The target is a bacterial Arm DNA-binding domain-containing protein.

Target sequence: MRSTFKVLFYLKRNKKKTQSAVPVMGRITVNGTISQFSAKLTGPERLWEVRGGRAKGRSLEADRINRHLDDIRSQLDRHYRDIRDRES

Starting minibinder: EEEEEFEGGYIFSFEDLLATLRIIIATLFEDREEMEEFLRDQMNNPAYRRMPRSERRRFRRAARAVIRRALRRLAQ

Co-folded model of the target and the binder:
Amino acid sequence: MRSTFKVLFYLKRNKKKTQSAVPVMGRITVNGTISQFSAKLTGPERLWEVRGGRAKGRSLEADRINRHLDDIRSQLDRHYRDIRDRES
Amino acid sequence: EEEEEFEGGYIFSFEDLLATLRIIIATLFEDREEMEEFLRDQMNNPAYRRMPRSERRRFRRAARAVIRRALRRLAQ
């Protein structure tokens, strides 16, 4: 039985002060397998909403970030569903 | 028998890792260096490291085929 598929995004933070350009990372979880990848973008720490795994607000920068993240999530979701449906 | 019931994890891990690699490489990367770096990162994944040696070899072969296909697509 396959029961777990998650994608979340987070900032690659260190203990330094708040930064204006922090790399955004992604994490995909499939059942018991976790993979991490770079989302290939940076964003200011002050715009990041940790709980939602996205940029907050309506600025052009936040919109650009969130559109990119949504595209990644949509592609992974579609591929996972296709694989799941073929295995049933 | 002391074996835990997670065989699906190994089988699904191979297919799921490969599917993830295919999508991420096609979406995020535009050159070989980034694709290879991502592949190397997958070889540090605990799920990969727990696979039998023969399965790790199969994954590496399949992953490099994915990278070759992606590079051909970008060259078009």
């Amino acid at each position: 039985m396959r029961s777990t598929f998650k994608v979340l995004f987070y900032l690659k933070r260190n203990k330094k002060k708040t930064q204006s350009a922090v790399p955004v990372m992604g994490r995909i979880t499939v059942n018991g397998t976790i993979s991490q990848f770079s989302a290939k973008l940076t964003g200011p720490e002050r715009l990041w909403e940790v709980r939602g795994g996205r940029a907050k607000g309506r600025s052009l920068e936040a919109d650009r970030i969130n559109r990119h993240l949504d595209d990644i999530r949509s592609q992974l979701d579609r591929h996972y569903r296709d694989i799941r449906d073929r295995e049933s | 028998e002391e074996e835990e019931e997670f065989e699906g994890g190994y089988i699904f891990s191979f297919e799921d890792l490969l599917a993830t690699l295919r999508i991420i490489i096609a979406t995020l990367f535009e050159d070989r260096e980034e694709m290879e770096e991502f592949l190397r990162d997958q070889m540090n994944n605990p799920a990969y490291r727990r696979m039998p040696r023969s399965e790790r070899r199969r994954f590496r072969r399949a992953a490099r085929a994915v990278i070759r296909r992606a590079l051909r697509r970008l060259a078009q």

Every structure and binding outcome described here was computed, and none was measured.

The first trial combined two mutations in the binder's first helix, D16N and I23L. D16 had rested on the target's V30, and I23 on its L76 and H79. The pair was predicted to be tolerated, with no real gain, so the starting design remained the running best. The variant could not be placed reliably on the target, which left its contacts unknown.

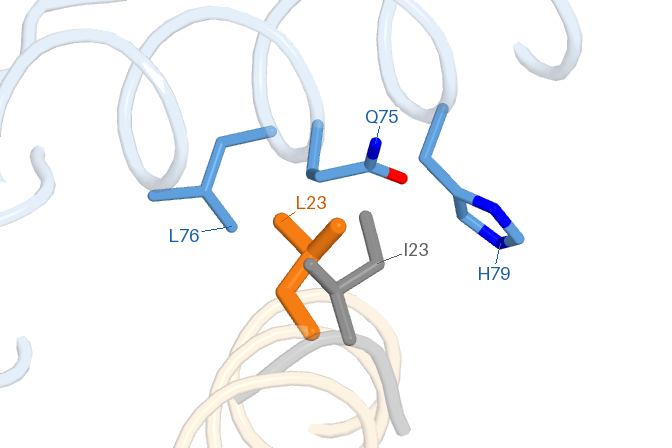
I23L near the target's Q75, L76 and H79, with the variant laid onto the earlier design's pose (old side chain gray, new one orange, target residues blue). In every panel, a dashed line is a polar contact in that particular model; the text follows the consensus of the predictions, so the two can differ.

Trial 2 made the mutation T20W in the same helix, where threonine had only grazed the target's I28. This design was predicted to bind more weakly and was set aside. It had no dependable bound arrangement, but tryptophan may simply have been too bulky for the space.

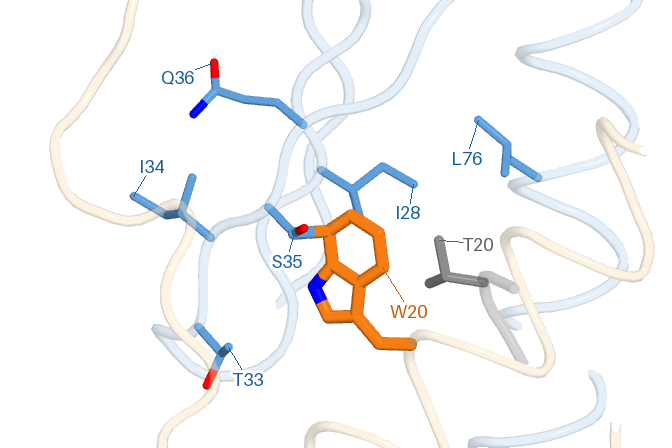
T20W with the target's I28, T33, I34, S35, Q36 and L76.

In trial 3, F29Y altered the loop after the first helix, where phenylalanine had lain against the target's K40. The mutation was predicted to be highly advantageous, and the variant became the running best. Tyrosine lay against K40 too, so the contacts did not explain so large a gain. It keeps a ring that can cover the hydrocarbon part of a lysine while adding a hydroxyl, which may suit a partly exposed site.

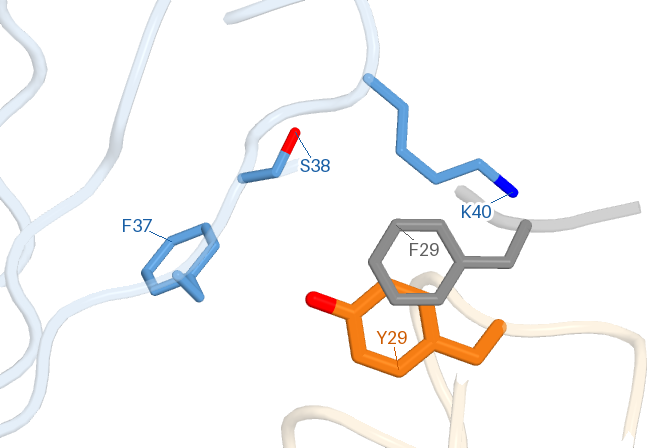
F29Y with the target's F37, S38 and K40.

Trial 4 introduced A19I in the first helix, at an alanine that had just reached the target's I83. Tighter binding was predicted, and the mutation was carried forward. Isoleucine packed against the target's V30, Y80 and I83, while the binder's I23 traded I83 for F5 and I28. Burying more nonpolar surface probably outweighed the loss of hydrogen bonds from the binder's N45 to the target's I34 and S35.

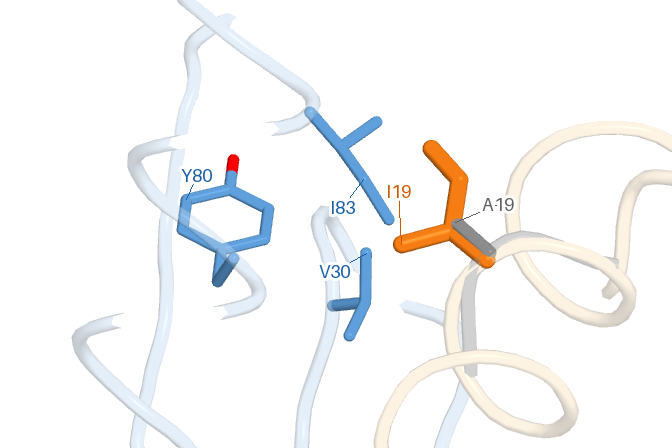
A19I with the target's V30, Y80 and I83.

Trial 5 tested L28V at the end of the first helix. Leucine had packed against the target's F37, A39 and I72, with a backbone hydrogen bond to K40. The change was predicted to be severely damaging and was dropped. Valine kept the hydrogen bond and touched F37 and K40, but lost A39 and I72. The shorter side chain apparently left this hydrophobic recess underfilled.

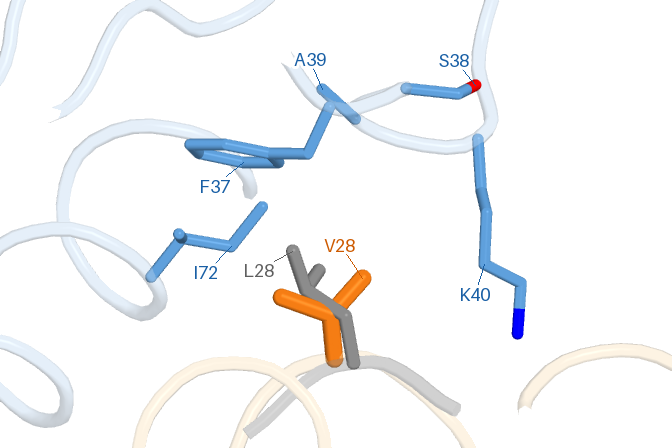
L28V with the target's F37, S38, A39, K40 and I72.

Trial 6 paired I23K with F38E. I23 had been nestled among the target's F5, I28, L76, H79 and Y80, while F38, in the binder's second helix, had leaned on the target's F37. The variant was predicted to bind far more weakly than the running best, and no reliable complex emerged. Burying a charge among nonpolar groups is costly, and either mutation, or both, could have incurred that cost.

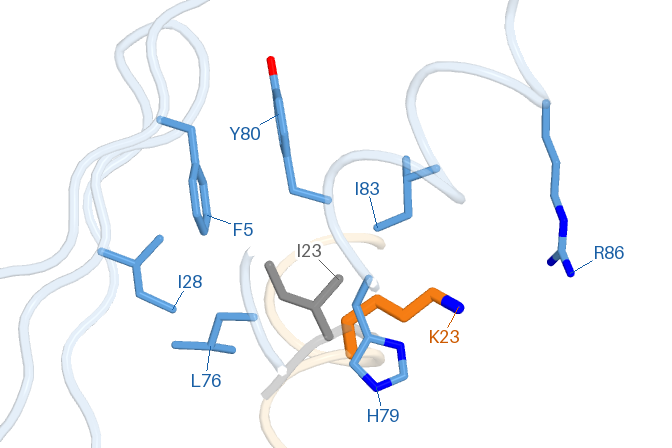
I23K with the target's F5, I28, L76, H79, Y80, I83 and R86.

D16N returned on its own in trial 7. In the running best, the aspartate touched the target's V30 and N31 and hydrogen-bonded to N31. The swap was predicted to be harmless but no improvement, so it was not adopted. Asparagine preserved these interactions and also touched T33, though the binder's L28 lost the target's A39. A polar group seemed sufficient here, with or without a charge.

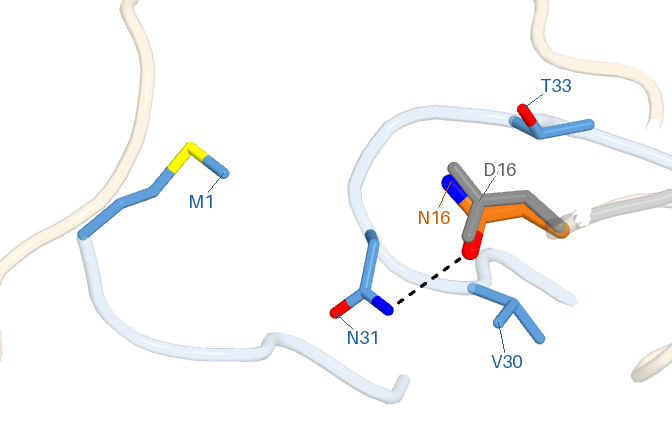
D16N with the target's M1, V30, N31 and T33.

Trial 8 tried L28I, replacing the leucine that sat against the target's F37, A39 and I72 with its isomer. This was predicted to be harmful, and leucine stayed. Isoleucine touched F37, K40 and I72 and retained the backbone hydrogen bond, but missed A39. Like valine, it branches close to the backbone, so shape probably mattered as well as volume.

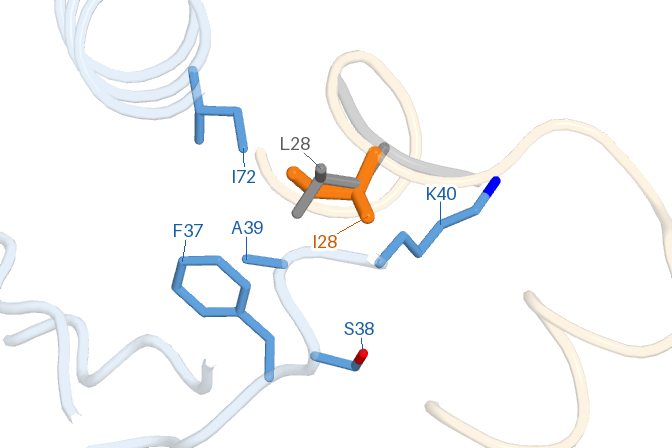
L28I with the target's F37, S38, A39, K40 and I72.

In trial 9 the mutation was Y29D. By this stage the tyrosine both lay on the target's K40 and hydrogen-bonded to the backbone of S38. Much weaker binding was predicted, and the variant was discarded. Aspartate lost that bond and hardly reached K40, forming no salt bridge despite its opposite charge. The binder's I19, I24 and L28 also lost packing, suggesting that the tyrosine helped to seat the whole first helix.

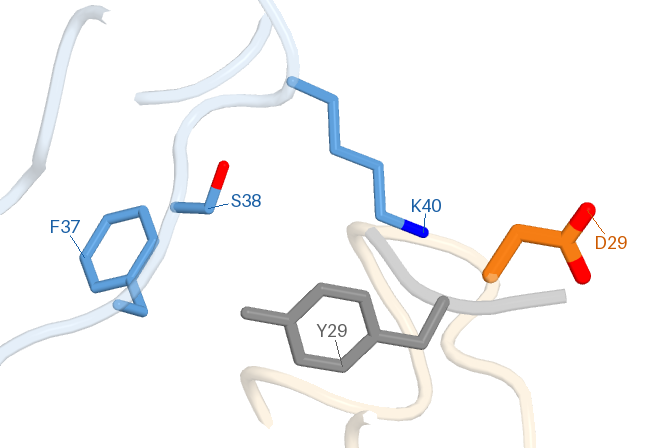
Y29D with the target's F37, S38 and K40.

Trial 10 combined E1Y, at the binder's N-terminus, with N45Y, in the loop after its second helix. Neither original residue had a lasting contact with the target in the running best. Together the mutations were predicted to be neutral, and neither was kept. Y1 stayed clear of the target, whereas Y45 packed on its S35 and hydrogen-bonded to the backbone of Q36. These peripheral contacts may have been worth little, or been offset as the binder's L28 slipped off the target's A39.

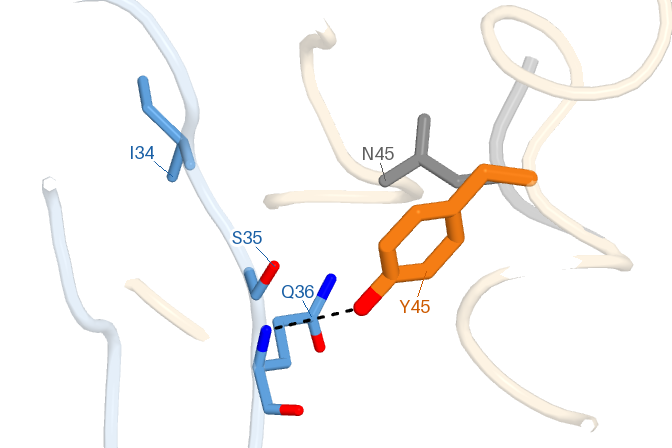
N45Y with the target's I34, S35 and Q36.

Trial 11 placed an aromatic ring where leucine had met the target's F37, A39 and I72, through L28F. The mutation was predicted to be damaging and was not retained. Phenylalanine kept all of leucine's contacts and added packing on K40, but the binder's I23 lost the target's F5 and I28, and its Y10 lost I34. The larger ring may have shifted the helix, paying for local contact with a poorer fit elsewhere.

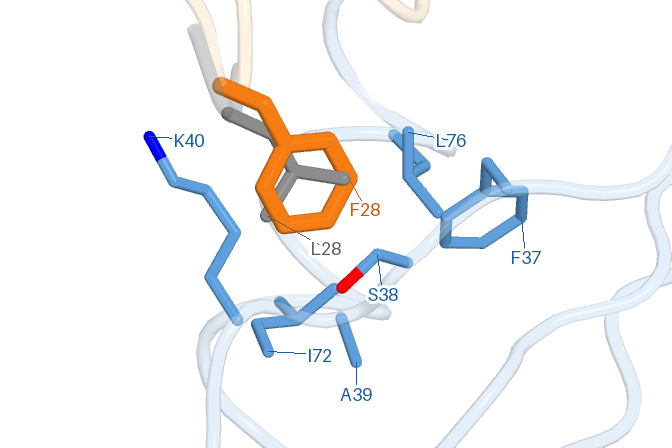
L28F with the target's F37, S38, A39, K40, I72 and L76.

Trial 12 made Q42T in the second helix, where glutamine had hydrogen-bonded to the target's S35. The design was predicted to bind more weakly, leaving the running best unchanged. Threonine made no persistent contact with the target, and the binder's I19 came away from V30. Although threonine can form hydrogen bonds, it was probably too short to span this gap.

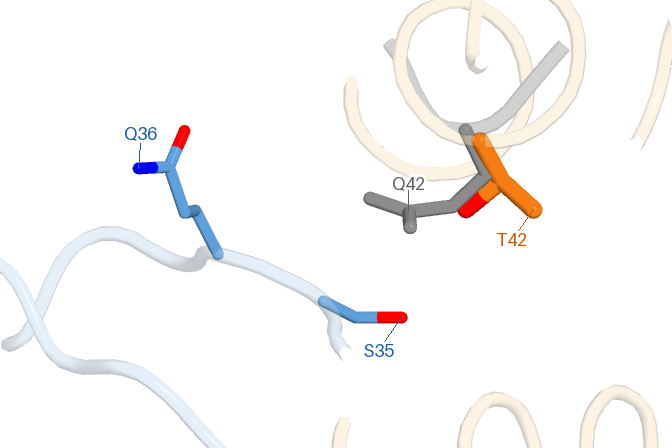
Q42T with the target's S35 and Q36.

Trial 13 replaced two threonines in the first helix, through T20I and T27V. T20 had brushed the target's I28, V30 and S35, and T27 had packed on its Q75 and L76. The combination was predicted to be helpful and became the running best. I20 packed against I28, V30, T33 and S35, and V27 added H79 to its contacts. The binder's N45 regained its hydrogen bond to the target's I34 backbone, while Y10, I19 and A26 of the binder lost some packing. Exchanging hydroxyls for hydrocarbon probably suited this largely nonpolar surface, and isoleucine apparently fitted where tryptophan had not. Neither mutation was tested alone, so the credit could not be divided.

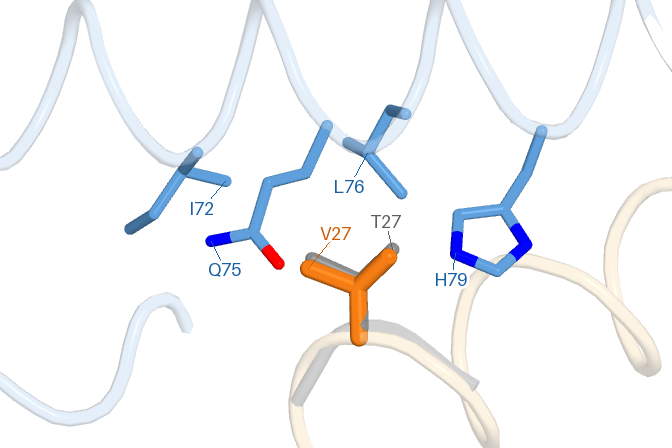
T27V with the target's I72, Q75, L76 and H79.

Trial 14 joined R22M to Y29R. R22, in the first helix, had packed on the target's I83 and formed a salt bridge with E87, while Y29 had engaged its S38 backbone and K40. The pair was predicted to be harmful and was left behind. Methionine kept I83 but lost the salt bridge, and the binder's E15 now lay near the like-charged E87. R29 kept the hydrogen bond to S38 but no longer packed on K40, another positive residue. Either site could have accounted for the decline.

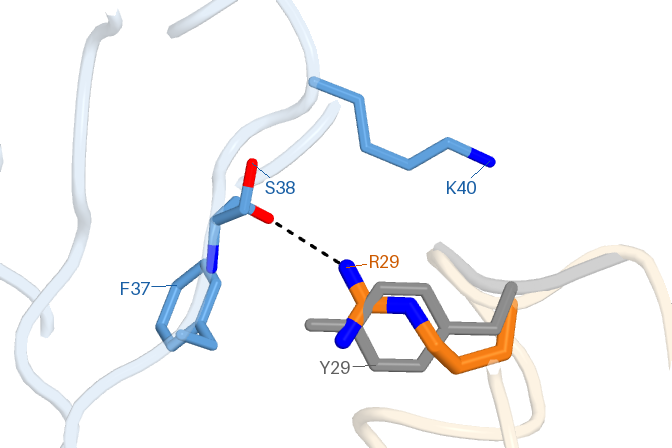
Y29R with the target's F37, S38 and K40.

In trial 15, R22K kept the positive charge of the arginine that had contacted the target's I83 and E87. Weaker binding was predicted, so arginine remained. Lysine still packed on I83 but made no salt bridge. Elsewhere, the binder's N45 lost its hydrogen bond and its S13 gained one to the target's T33. Arginine's longer reach and broad guanidinium group were probably needed to engage E87.

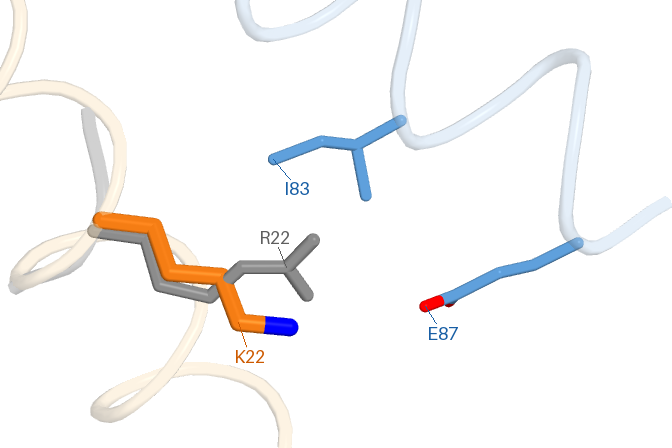
R22K with the target's I83 and E87.

Trial 16 tested S13N at the start of the first helix, where serine had lightly touched the target's T33. The mutation was predicted to be tolerated without benefit and was not carried forward. N13 made a backbone hydrogen bond to T33, and the binder's F12 packed on the same residue, but its N45 lost the bond to the target's I34. These changes at the rim may have roughly cancelled.

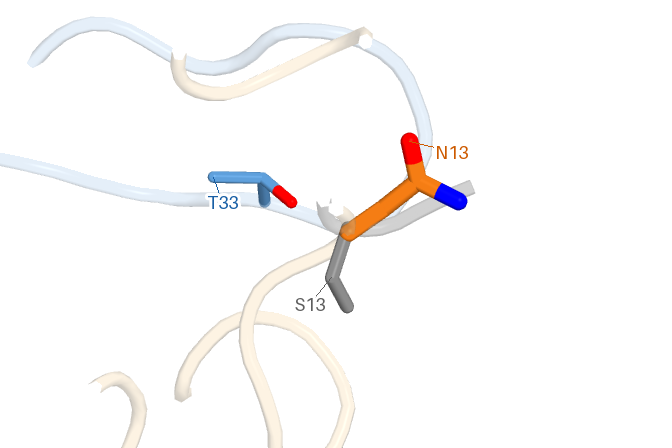
S13N with the target's T33.

Trial 17 introduced A26V in the first helix, at an alanine that had scarcely touched the target's H79. It was predicted to be damaging and was rejected. Valine packed on H79, and the rim rearranged much as it had with S13N, so the contacts offered no clear explanation. Valine's lower preference for helices is one possible cause.

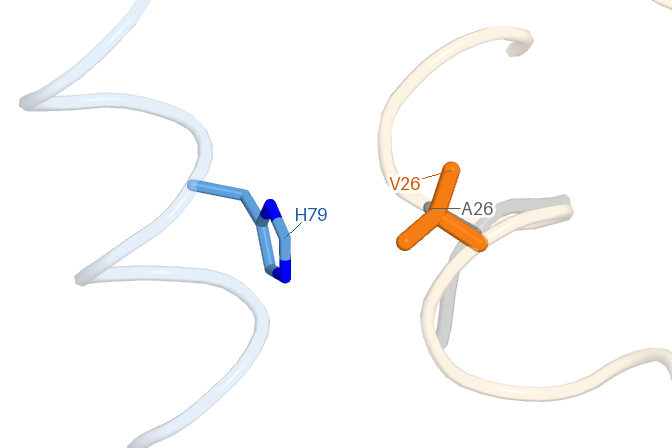
A26V with the target's H79.

The best design overall came from trial 13 and carried A19I, T20I, T27V and F29Y. It was predicted to bind far more tightly than the starting design, with a confidently modelled interface.

Final sequence: EEEEEFEGGYIFSFEDLLIILRIIIAVLYEDREEMEEFLRDQMNNPAYRRMPRSERRRFRRAARAVIRRALRRLAQ

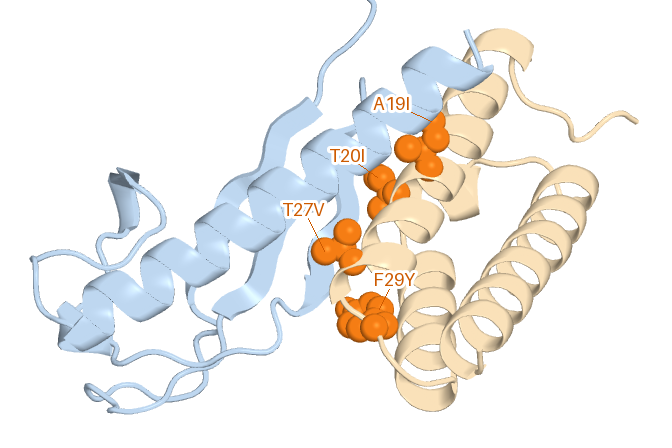
The whole final complex, with the target pale blue, the binder pale orange and the side chains that differ from the start as orange spheres.

For this target, the predictions favored a helix that laid medium-sized aliphatic side chains between the target's strands (F5, I28, V30, F37) and its helix (I72, L76, H79, Y80, I83). The binder's I19, I20, I23, I24, V27 and L28 formed that core, supported by F38, although I20 and V27 were only shown to help as a pair. Position 28 called for leucine, with smaller, differently branched and aromatic replacements all predicted to weaken binding.

Around the core, the predictions favored tyrosine at binder position 29, to cover the target's K40 and reach its S38 backbone, arginine at 22 for the target's E87, and glutamine at 42 for its S35. The binder's E34 also paired with K40, but was never varied. Binder positions 13 and 16 accepted asparagine, and 1 and 45 together accepted tyrosine. The changes to avoid were tryptophan at 20, valine at 26, aspartate at 29, charges introduced together at 23 and 38, and shorter side chains in place of R22 or Q42. Added contacts alone did not ensure tighter predicted binding, which seemed to depend on filling space without disturbing the rest of the helix.